Biochemist: The target is a colicin E3/pyocin S6 family cytotoxin from Pseudomonadota, possibly just one domain: MLANQRNRTLGLSKYIPAPKDLPGYPDAVSVKRKTPVQGGGMLRKRWKLKGGCICEWDSQHGEVEMYTKRGKHMGAFDPQTGAAIPGKGADPTRMIEP

The starting nanobody, numbered sequentially rather than by an antibody scheme, is: QVQLQESGGGLVQAGGSLKLSCTASGLLSDFPALGWFRQIARKKREFVASITTDDDDTNYLDSVKGRFIISRDDAKNTLYLQMNSLKPEDTAVYYCAASLDLTLIARPERYDYWGQGTQVTVSS

Modelled complex:
């Protein structure tokens, strides 16, 4: 049984490593990580965009989570194109440390 | 679910002026870039003007430079477009838009949030 198939059967998420660059956000610069990954003791890969918005890597879905410069969640976006992911819009209950 | 809403459109004679407003359900200052676009029927949306919210750096379509002024008022959470010396060719639906990124802000695909549009009609 392949590890990805077993993970889906057990309800475990696929792990997708953070890319080095974000082609959809060519101005993105890697910055100090701050947000804990749930259950892992590791911190999420983080970039800052020109203008101050913050991207964090979602290793479960292979997407960037976008936050304002104040840490307000703005949804999930495609790392290759920069396009908003349908159905994954802003969640006003989600905040990060900027 | 940030919502943008334009107002201030209408019918105006050539040479006249209009001032468009755009409000949002969230803080406009949270967006690095704000812009105005326009659309003539069956054509692509055209960049008109942009403003950056950290330093108010502005950019304009060449054909509107000197006639249109983009500005904003943080206390009122409002983006403006003052349109002077209007010409019949300025007739369009005008949209306000907001972007989370400063890259290529003259391109409409870089904007994630859009208003519903307001009609501006300039009669000769």
């Amino acid at each position: 049984m392949l590890a990805n198939q077993r993970n889906r059967t057990l309800g475990l998420s696929k792990y997708i490593p953070a890319p080095k660059d974000l082609p959809g956000y060519p101005d993105a610069v890697s910055v100090k990580r701050k947000t804990p990954v749930q259950g892992g003791g590791m911190l999420r890969k983080r970039w800052k965009l020109k203008g101050g918005c913050i991207c964090e890597w979602d290793s479960q879905h292979g997407e960037v989570e976008m936050y304002t410069k104040r840490g307000k969640h703005m949804g999930a976006f495609d790392p290759q194109t920069g396009a908003a992911i349908p159905g994954k819009g802003a969640d006003p209950t989600r905040m990060i440390e900027p | 679910q940030v919502q943008l809403q334009e107002s201030g459109g209408g019918l105006v004679q050539a040479g006249g002026s209009l001032k468009l407003s755009c409000t949002a359900s969230g803080l406009l200052s949270d967006f690095p870039a704000l812009g105005w676009f326009r659309q003539i029927a069956r054509k692509k949306r055209e960049f008109v003007a942009s403003i950056t919210t950290d330093d108010d750096d502005t950019n304009y379509l060449d054909s509107v430079k000197g006639r249109f002024i983009i500005s904003r008022d943080d206390a009122k959470n409002t983006l403006y477009l003052q349109m002077n010396s209007l010409k019949p060719e300025d007739t369009a639906v005008y949209y306000c838009a907001a972007s989370l990124d400063l890259t290529l802000i003259a391109r409409p695909e870089r904007y994630d949030y859009w208003g519903q549009g307001t009609q501006v009609t300039v009669s000769s």

Where does it sit?

Structural biologist: Across the target's strand residues L49, C53, M66, M74 and F77 and the nearby loops. In CDR1, binder D30 forms salt bridges with target R70 and K72, while CDR3 reaches from those strands to the target's G24–D27 loop. None of these binders has been made or tested, so every structure and binding effect is a prediction.

Biochemist: How does the first trial, P32A with A106Y, compare with the starting design, our reference?

Structural biologist: It probably underperforms by a wide margin, and no reliable pose emerges. In the reference, CDR1's P32 rests against target G51 and C53, while CDR3's A106 makes no lasting contact. Losing proline's rigidity or adding tyrosine's bulk could be responsible.

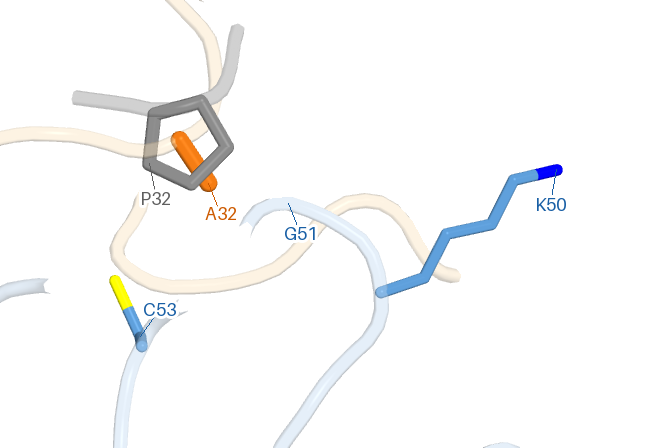
P32A near target K50, G51 and C53, with the old side chain gray, the new one orange and target residues blue. The close-ups each come from a single predicted structure, whose polar contacts are dashed; the discussion ignores those that don't recur across predictions.

Biochemist: Does D57S sacrifice binding strength?

Structural biologist: No, predicted strength improves greatly, and this becomes the reference. Neither aspartate nor serine at this CDR2 position keeps contact with the target, so the contacts don't explain the gain.

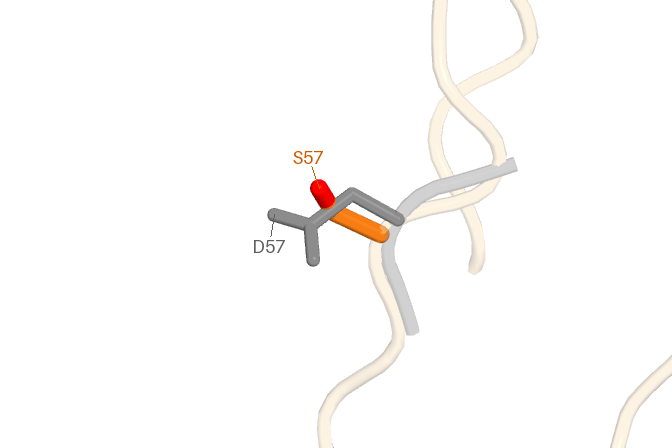
D57S, with no target residue close enough to draw.

Biochemist: Is D30K with L100F a gain or a loss?

Structural biologist: Seemingly a large loss, with no dependable pose. Lysine would bring positive charge toward target R70 and K72. CDR3's L100 nestles among target C53, M66, M74 and F77, where phenylalanine may not fit. Either could be costly.

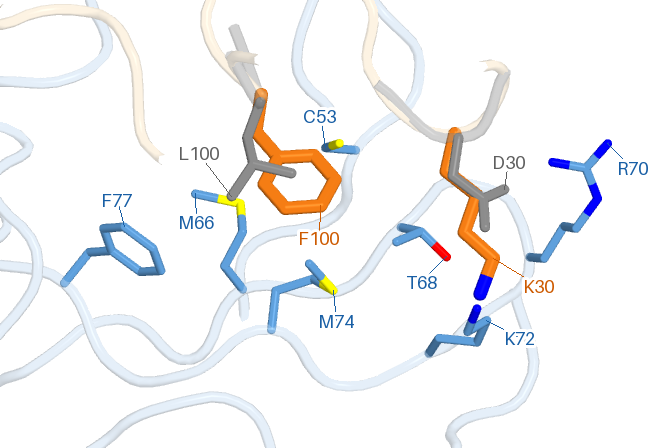
D30K and L100F overlaid on the reference pose, near target C53, M66, R70, K72, M74 and F77.

Biochemist: Does L27K with D30Y do anything to binding?

Structural biologist: Yes, it is predicted to weaken it sharply, leaving the pose uncertain. Binder L27, in CDR1, has no stable contact to lose. Together, though, the mutations remove a negative charge and add a positive one near a basic target loop, plausibly a poor match.

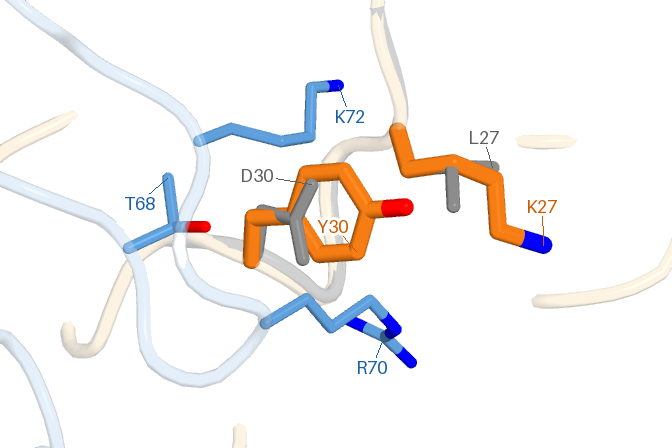
L27K and D30Y overlaid on the reference pose, near target T68, R70 and K72.

Biochemist: Which binds more strongly, D101P with L102S or the reference?

Structural biologist: The reference, by the prediction. In CDR3, D101 touches target Y25 and L49, whereas proline keeps only Y25. L102 lies against target K50 and G51, which serine only grazes. Binder T103 gains packing against target D27, apparently too little to compensate.

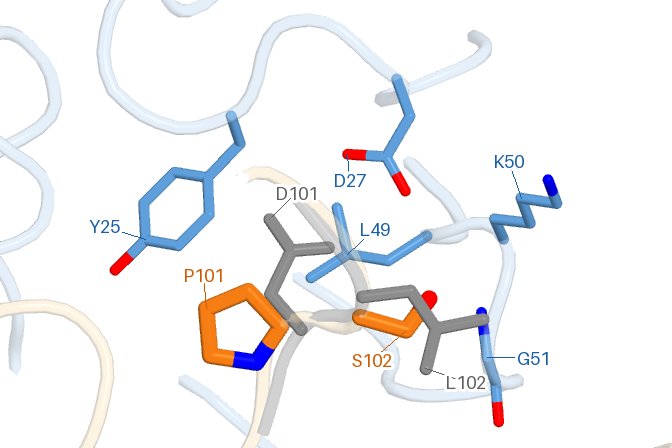
D101P and L102S near target Y25, D27, L49, K50 and G51.

Biochemist: How does S29W with D30E measure up?

Structural biologist: It probably falls far short, with no convincing pose. CDR1's S29 only brushes target K69 and R70, and tryptophan is much bulkier. Glutamate keeps D30's charge but extends its reach. I can't separate their effects.

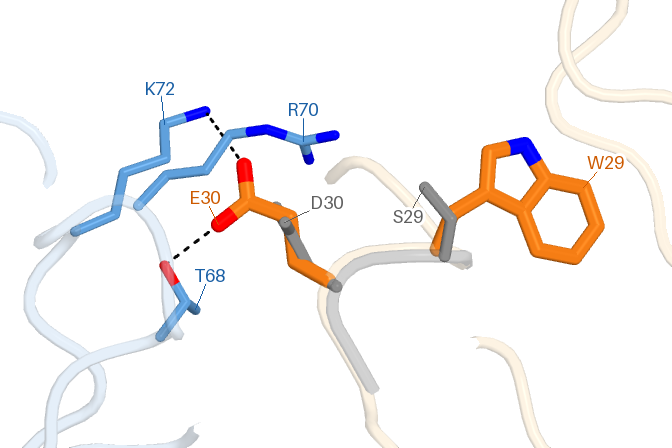
S29W and D30E near target T68, R70 and K72.

Biochemist: Does L102T cost any strength?

Structural biologist: Yes, predicted strength drops. Threonine hardly reaches target K50 and G51, much like serine. Leucine's longer nonpolar side chain probably covers the lysine's hydrocarbon stretch and the exposed glycine better.

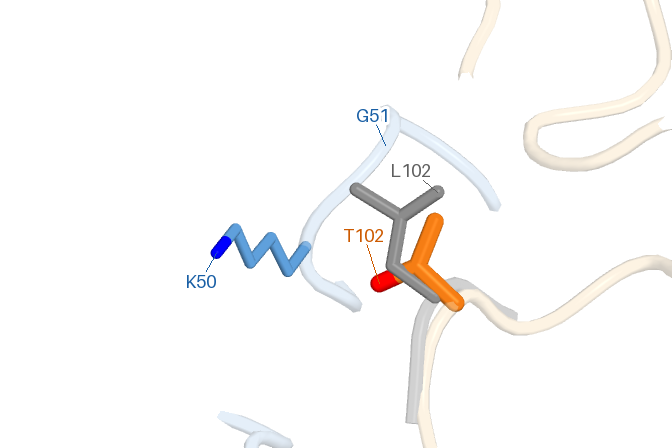
L102T beside target K50 and G51.

Biochemist: F31P with P32Y: gain or loss?

Structural biologist: A heavy predicted loss, and the placement becomes unreliable. The mutations replace both the F31 ring on target M74 and the compact P32 on target G51 and C53. Shifting the proline may also reshape CDR1.

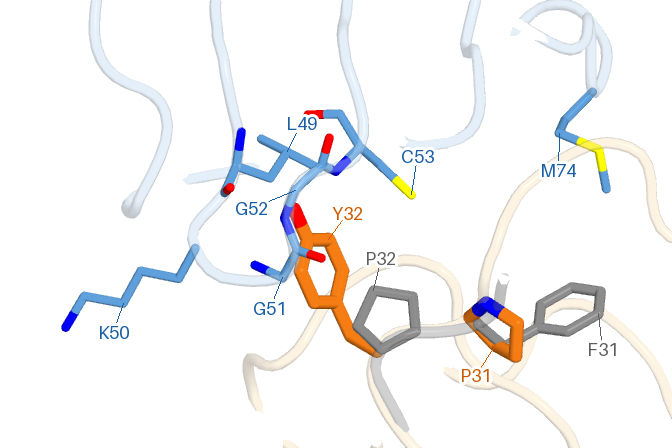
F31P and P32Y overlaid on the reference pose, near target G51, C53 and M74.

Biochemist: Does D101F with D112S change binding at all?

Structural biologist: Yes, it strengthens modelled binding greatly and becomes the reference, keeping D57S. Binder D101 sits near target D27, a like charge. Phenylalanine removes that pairing, retains target Y25 and L49, and adds M66 and G82, while binder T103 gains packing on target D27. In CDR3, D112 packs against target F77, but serine only skims F77 and A84. The ring looks the likelier contributor, though this trial doesn't isolate it.

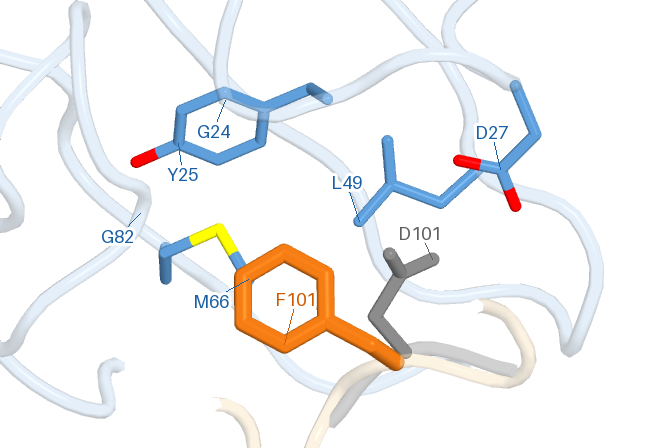
D101F among target Y25, D27, L49, M66 and G82.

Biochemist: Rank D30Y with Y113R against the new reference.

Structural biologist: The reference appears far stronger, and the variant has no trustworthy pose. Tyrosine cannot form D30's salt bridges. CDR3's Y113 lies against target M74 and hydrogen-bonds to its backbone, and arginine may suit that nonpolar neighbor poorly.

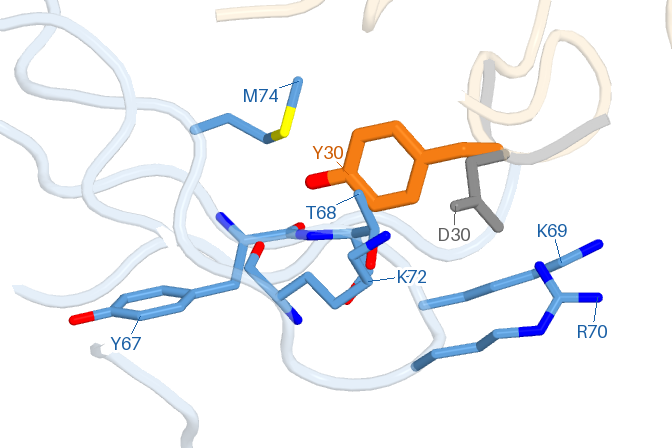
D30Y overlaid on the reference pose, near target T68, R70, K72 and M74.

Biochemist: How does L102F fare?

Structural biologist: It probably does much worse, with no clear placement on the target. Hydrophobicity alone seems insufficient beside target K50 and G51. With threonine also falling short, I infer that leucine's size and shape matter.

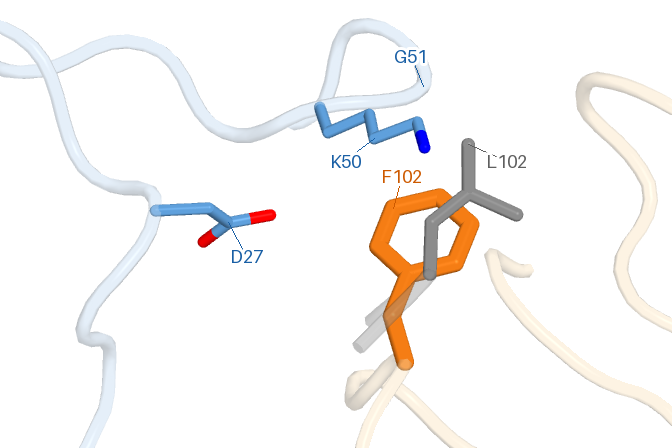
L102F near target D27, K50 and G51.

Biochemist: Does D30E with F101M give up strength?

Structural biologist: Yes, a great deal in the prediction. Glutamate keeps the salt bridge to target R70 and hydrogen-bonds to T68, but loses K72. Methionine retains only target Y25, giving up L49, M66 and G82. Both changes could contribute.

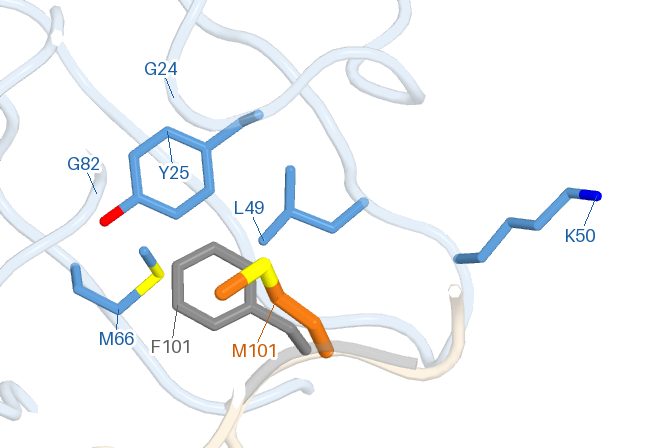
F101M near target Y25, L49, M66 and G82.

Biochemist: Is D30I with L102E a gain or a loss, in your view?

Structural biologist: Seemingly a major loss, without a settled pose. Isoleucine cannot pair with target R70 and K72. Glutamate might attract target K50, but it replaces leucine's nonpolar surface and brings negative charge near target D27.

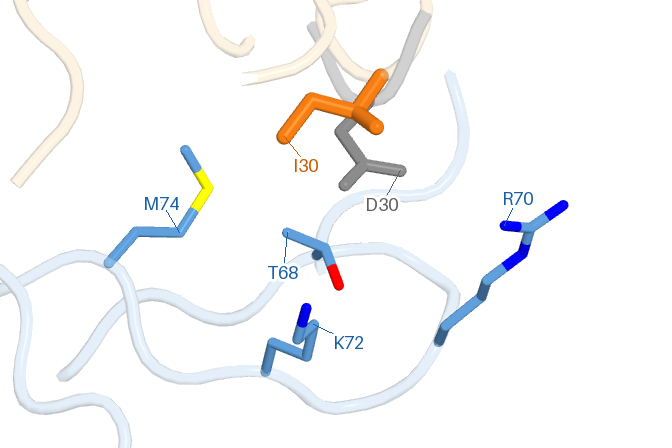
D30I near target T68, R70, K72 and M74.

Biochemist: Does F101Q have any effect?

Structural biologist: Yes, it is expected to weaken binding. Glutamine holds target Y25 but loses L49, M66 and G82. This single mutation supports a role for the ring itself in covering that largely nonpolar patch.

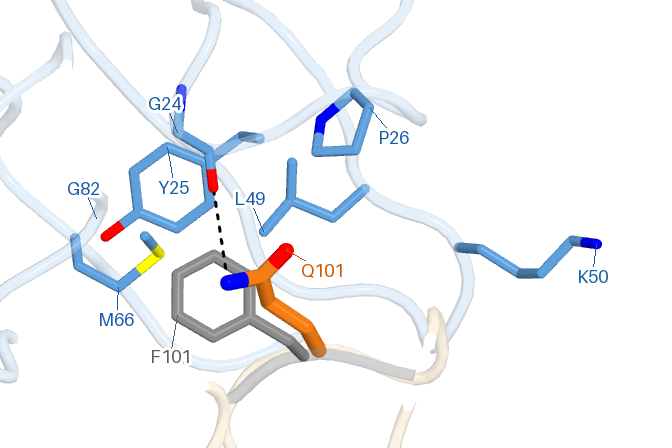
F101Q near target Y25, L49, M66 and G82.

Biochemist: Which ranks higher, F101L with L102V or the reference?

Structural biologist: The reference is predicted to bind far more strongly. Valine still meets target K50 and G51, but leucine at 101 keeps only Y25. Binder T103 also leaves target D27, and binder R110 loses its hydrogen bond to the target's G24 backbone, suggesting that CDR3 shifts.

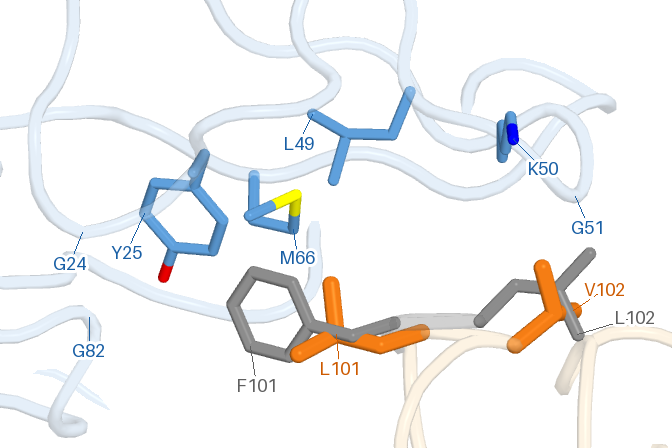
F101L and L102V near target G24, Y25, L49, K50, G51 and M66.

Biochemist: Where does F101T stand against the reference?

Structural biologist: Probably far below it. Threonine keeps target L49 but loses Y25, M66 and G82. It hydrogen-bonds to target D27, as binder T103 now does, and binder L102 gains a backbone hydrogen bond with target K50. Those polar links apparently cannot replace the ring's packing.

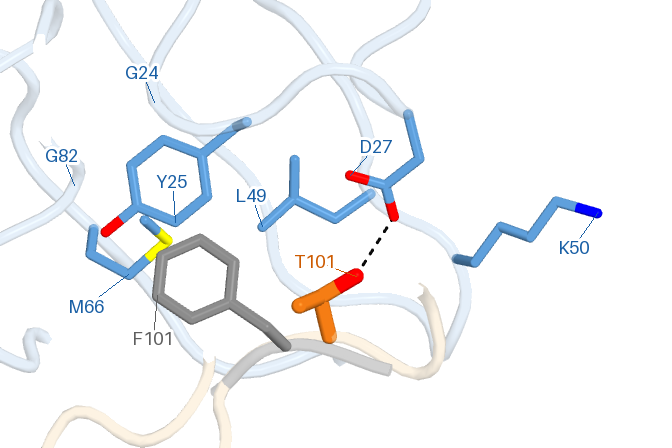
F101T near target Y25, D27, L49, K50 and M66.

Biochemist: Does F101L with Y113F sacrifice strength?

Structural biologist: Yes, computed strength falls steeply. Leucine again keeps only target Y25, and the binder's T103 and R110 again lose their links to target D27 and G24. F113 still touches target M74 but lacks the hydroxyl for the backbone hydrogen bond. Its share of the loss is unclear.

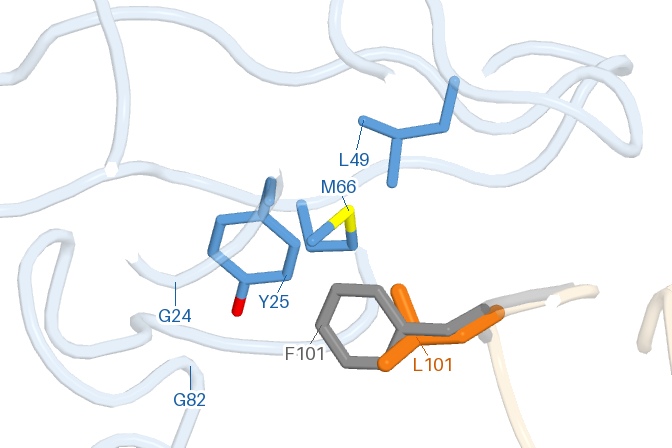
F101L near target G24, Y25, L49, M66 and G82.

Biochemist: And is L27D with Y113W a gain or a loss?

Structural biologist: Seemingly a gain, and it becomes the reference. Where binder L27 had no lasting contact, aspartate forms a salt bridge with target R70. Tryptophan gives up tyrosine's hydrogen bond but spans target M74 and F77. Both changes make chemical sense, and neither can be credited alone.

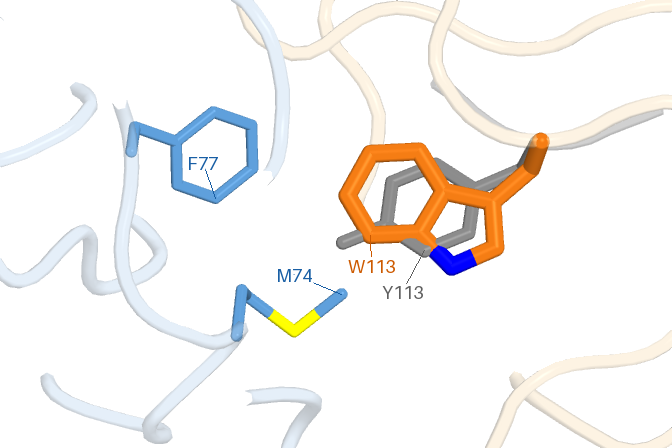
Y113W beside target M74 and F77.

Biochemist: Which design is best overall?

Structural biologist: That one, carrying L27D, D57S, D101F, D112S and Y113W. It has a confidently modelled interface and is predicted to bind far better than the start: QVQLQESGGGLVQAGGSLKLSCTASGDLSDFPALGWFRQIARKKREFVASITTDDDSTNYLDSVKGRFIISRDDAKNTLYLQMNSLKPEDTAVYYCAASLFLTLIARPERYSWWGQGTQVTVSS

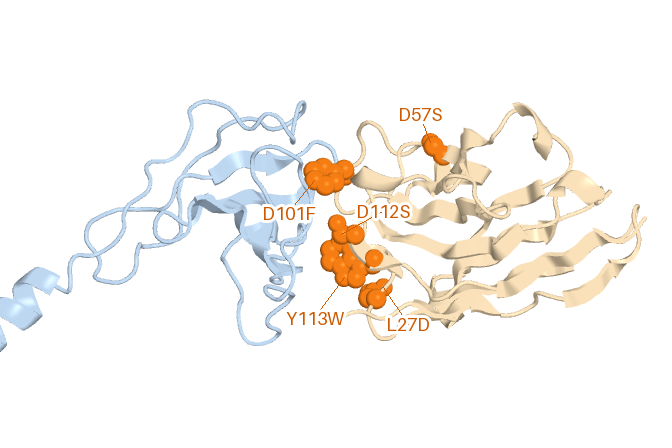
The final complex, with the target pale blue, the binder pale orange and the changed side chains as orange spheres.

Biochemist: So what does this target want from a binder?

Structural biologist: The predictions favor a nonpolar CDR3 core beside an acidic CDR1. Binder L100 covers target C53, M66, M74 and F77, while F101 spans Y25, L49, M66 and G82. Leucine suits binder position 102, against target K50 and G51, and a large aromatic appears to suit 113, over M74 and F77. Binder F31 and P32 extend the packing, and T103 and R110 hold the target's G24–D27 loop.

Aspartates at binder positions 27 and 30 complement the target's basic R70–K72 loop. Every variant replacing D30 fares much worse, although each carries another mutation. Serine at binder position 57 is favored for reasons the contacts don't reveal.

The predictions argue against nonaromatic replacements for F101, smaller or bulkier substitutes for L102, and probably positive charge in CDR1. They also discourage trading broad nonpolar packing for extra hydrogen bonds.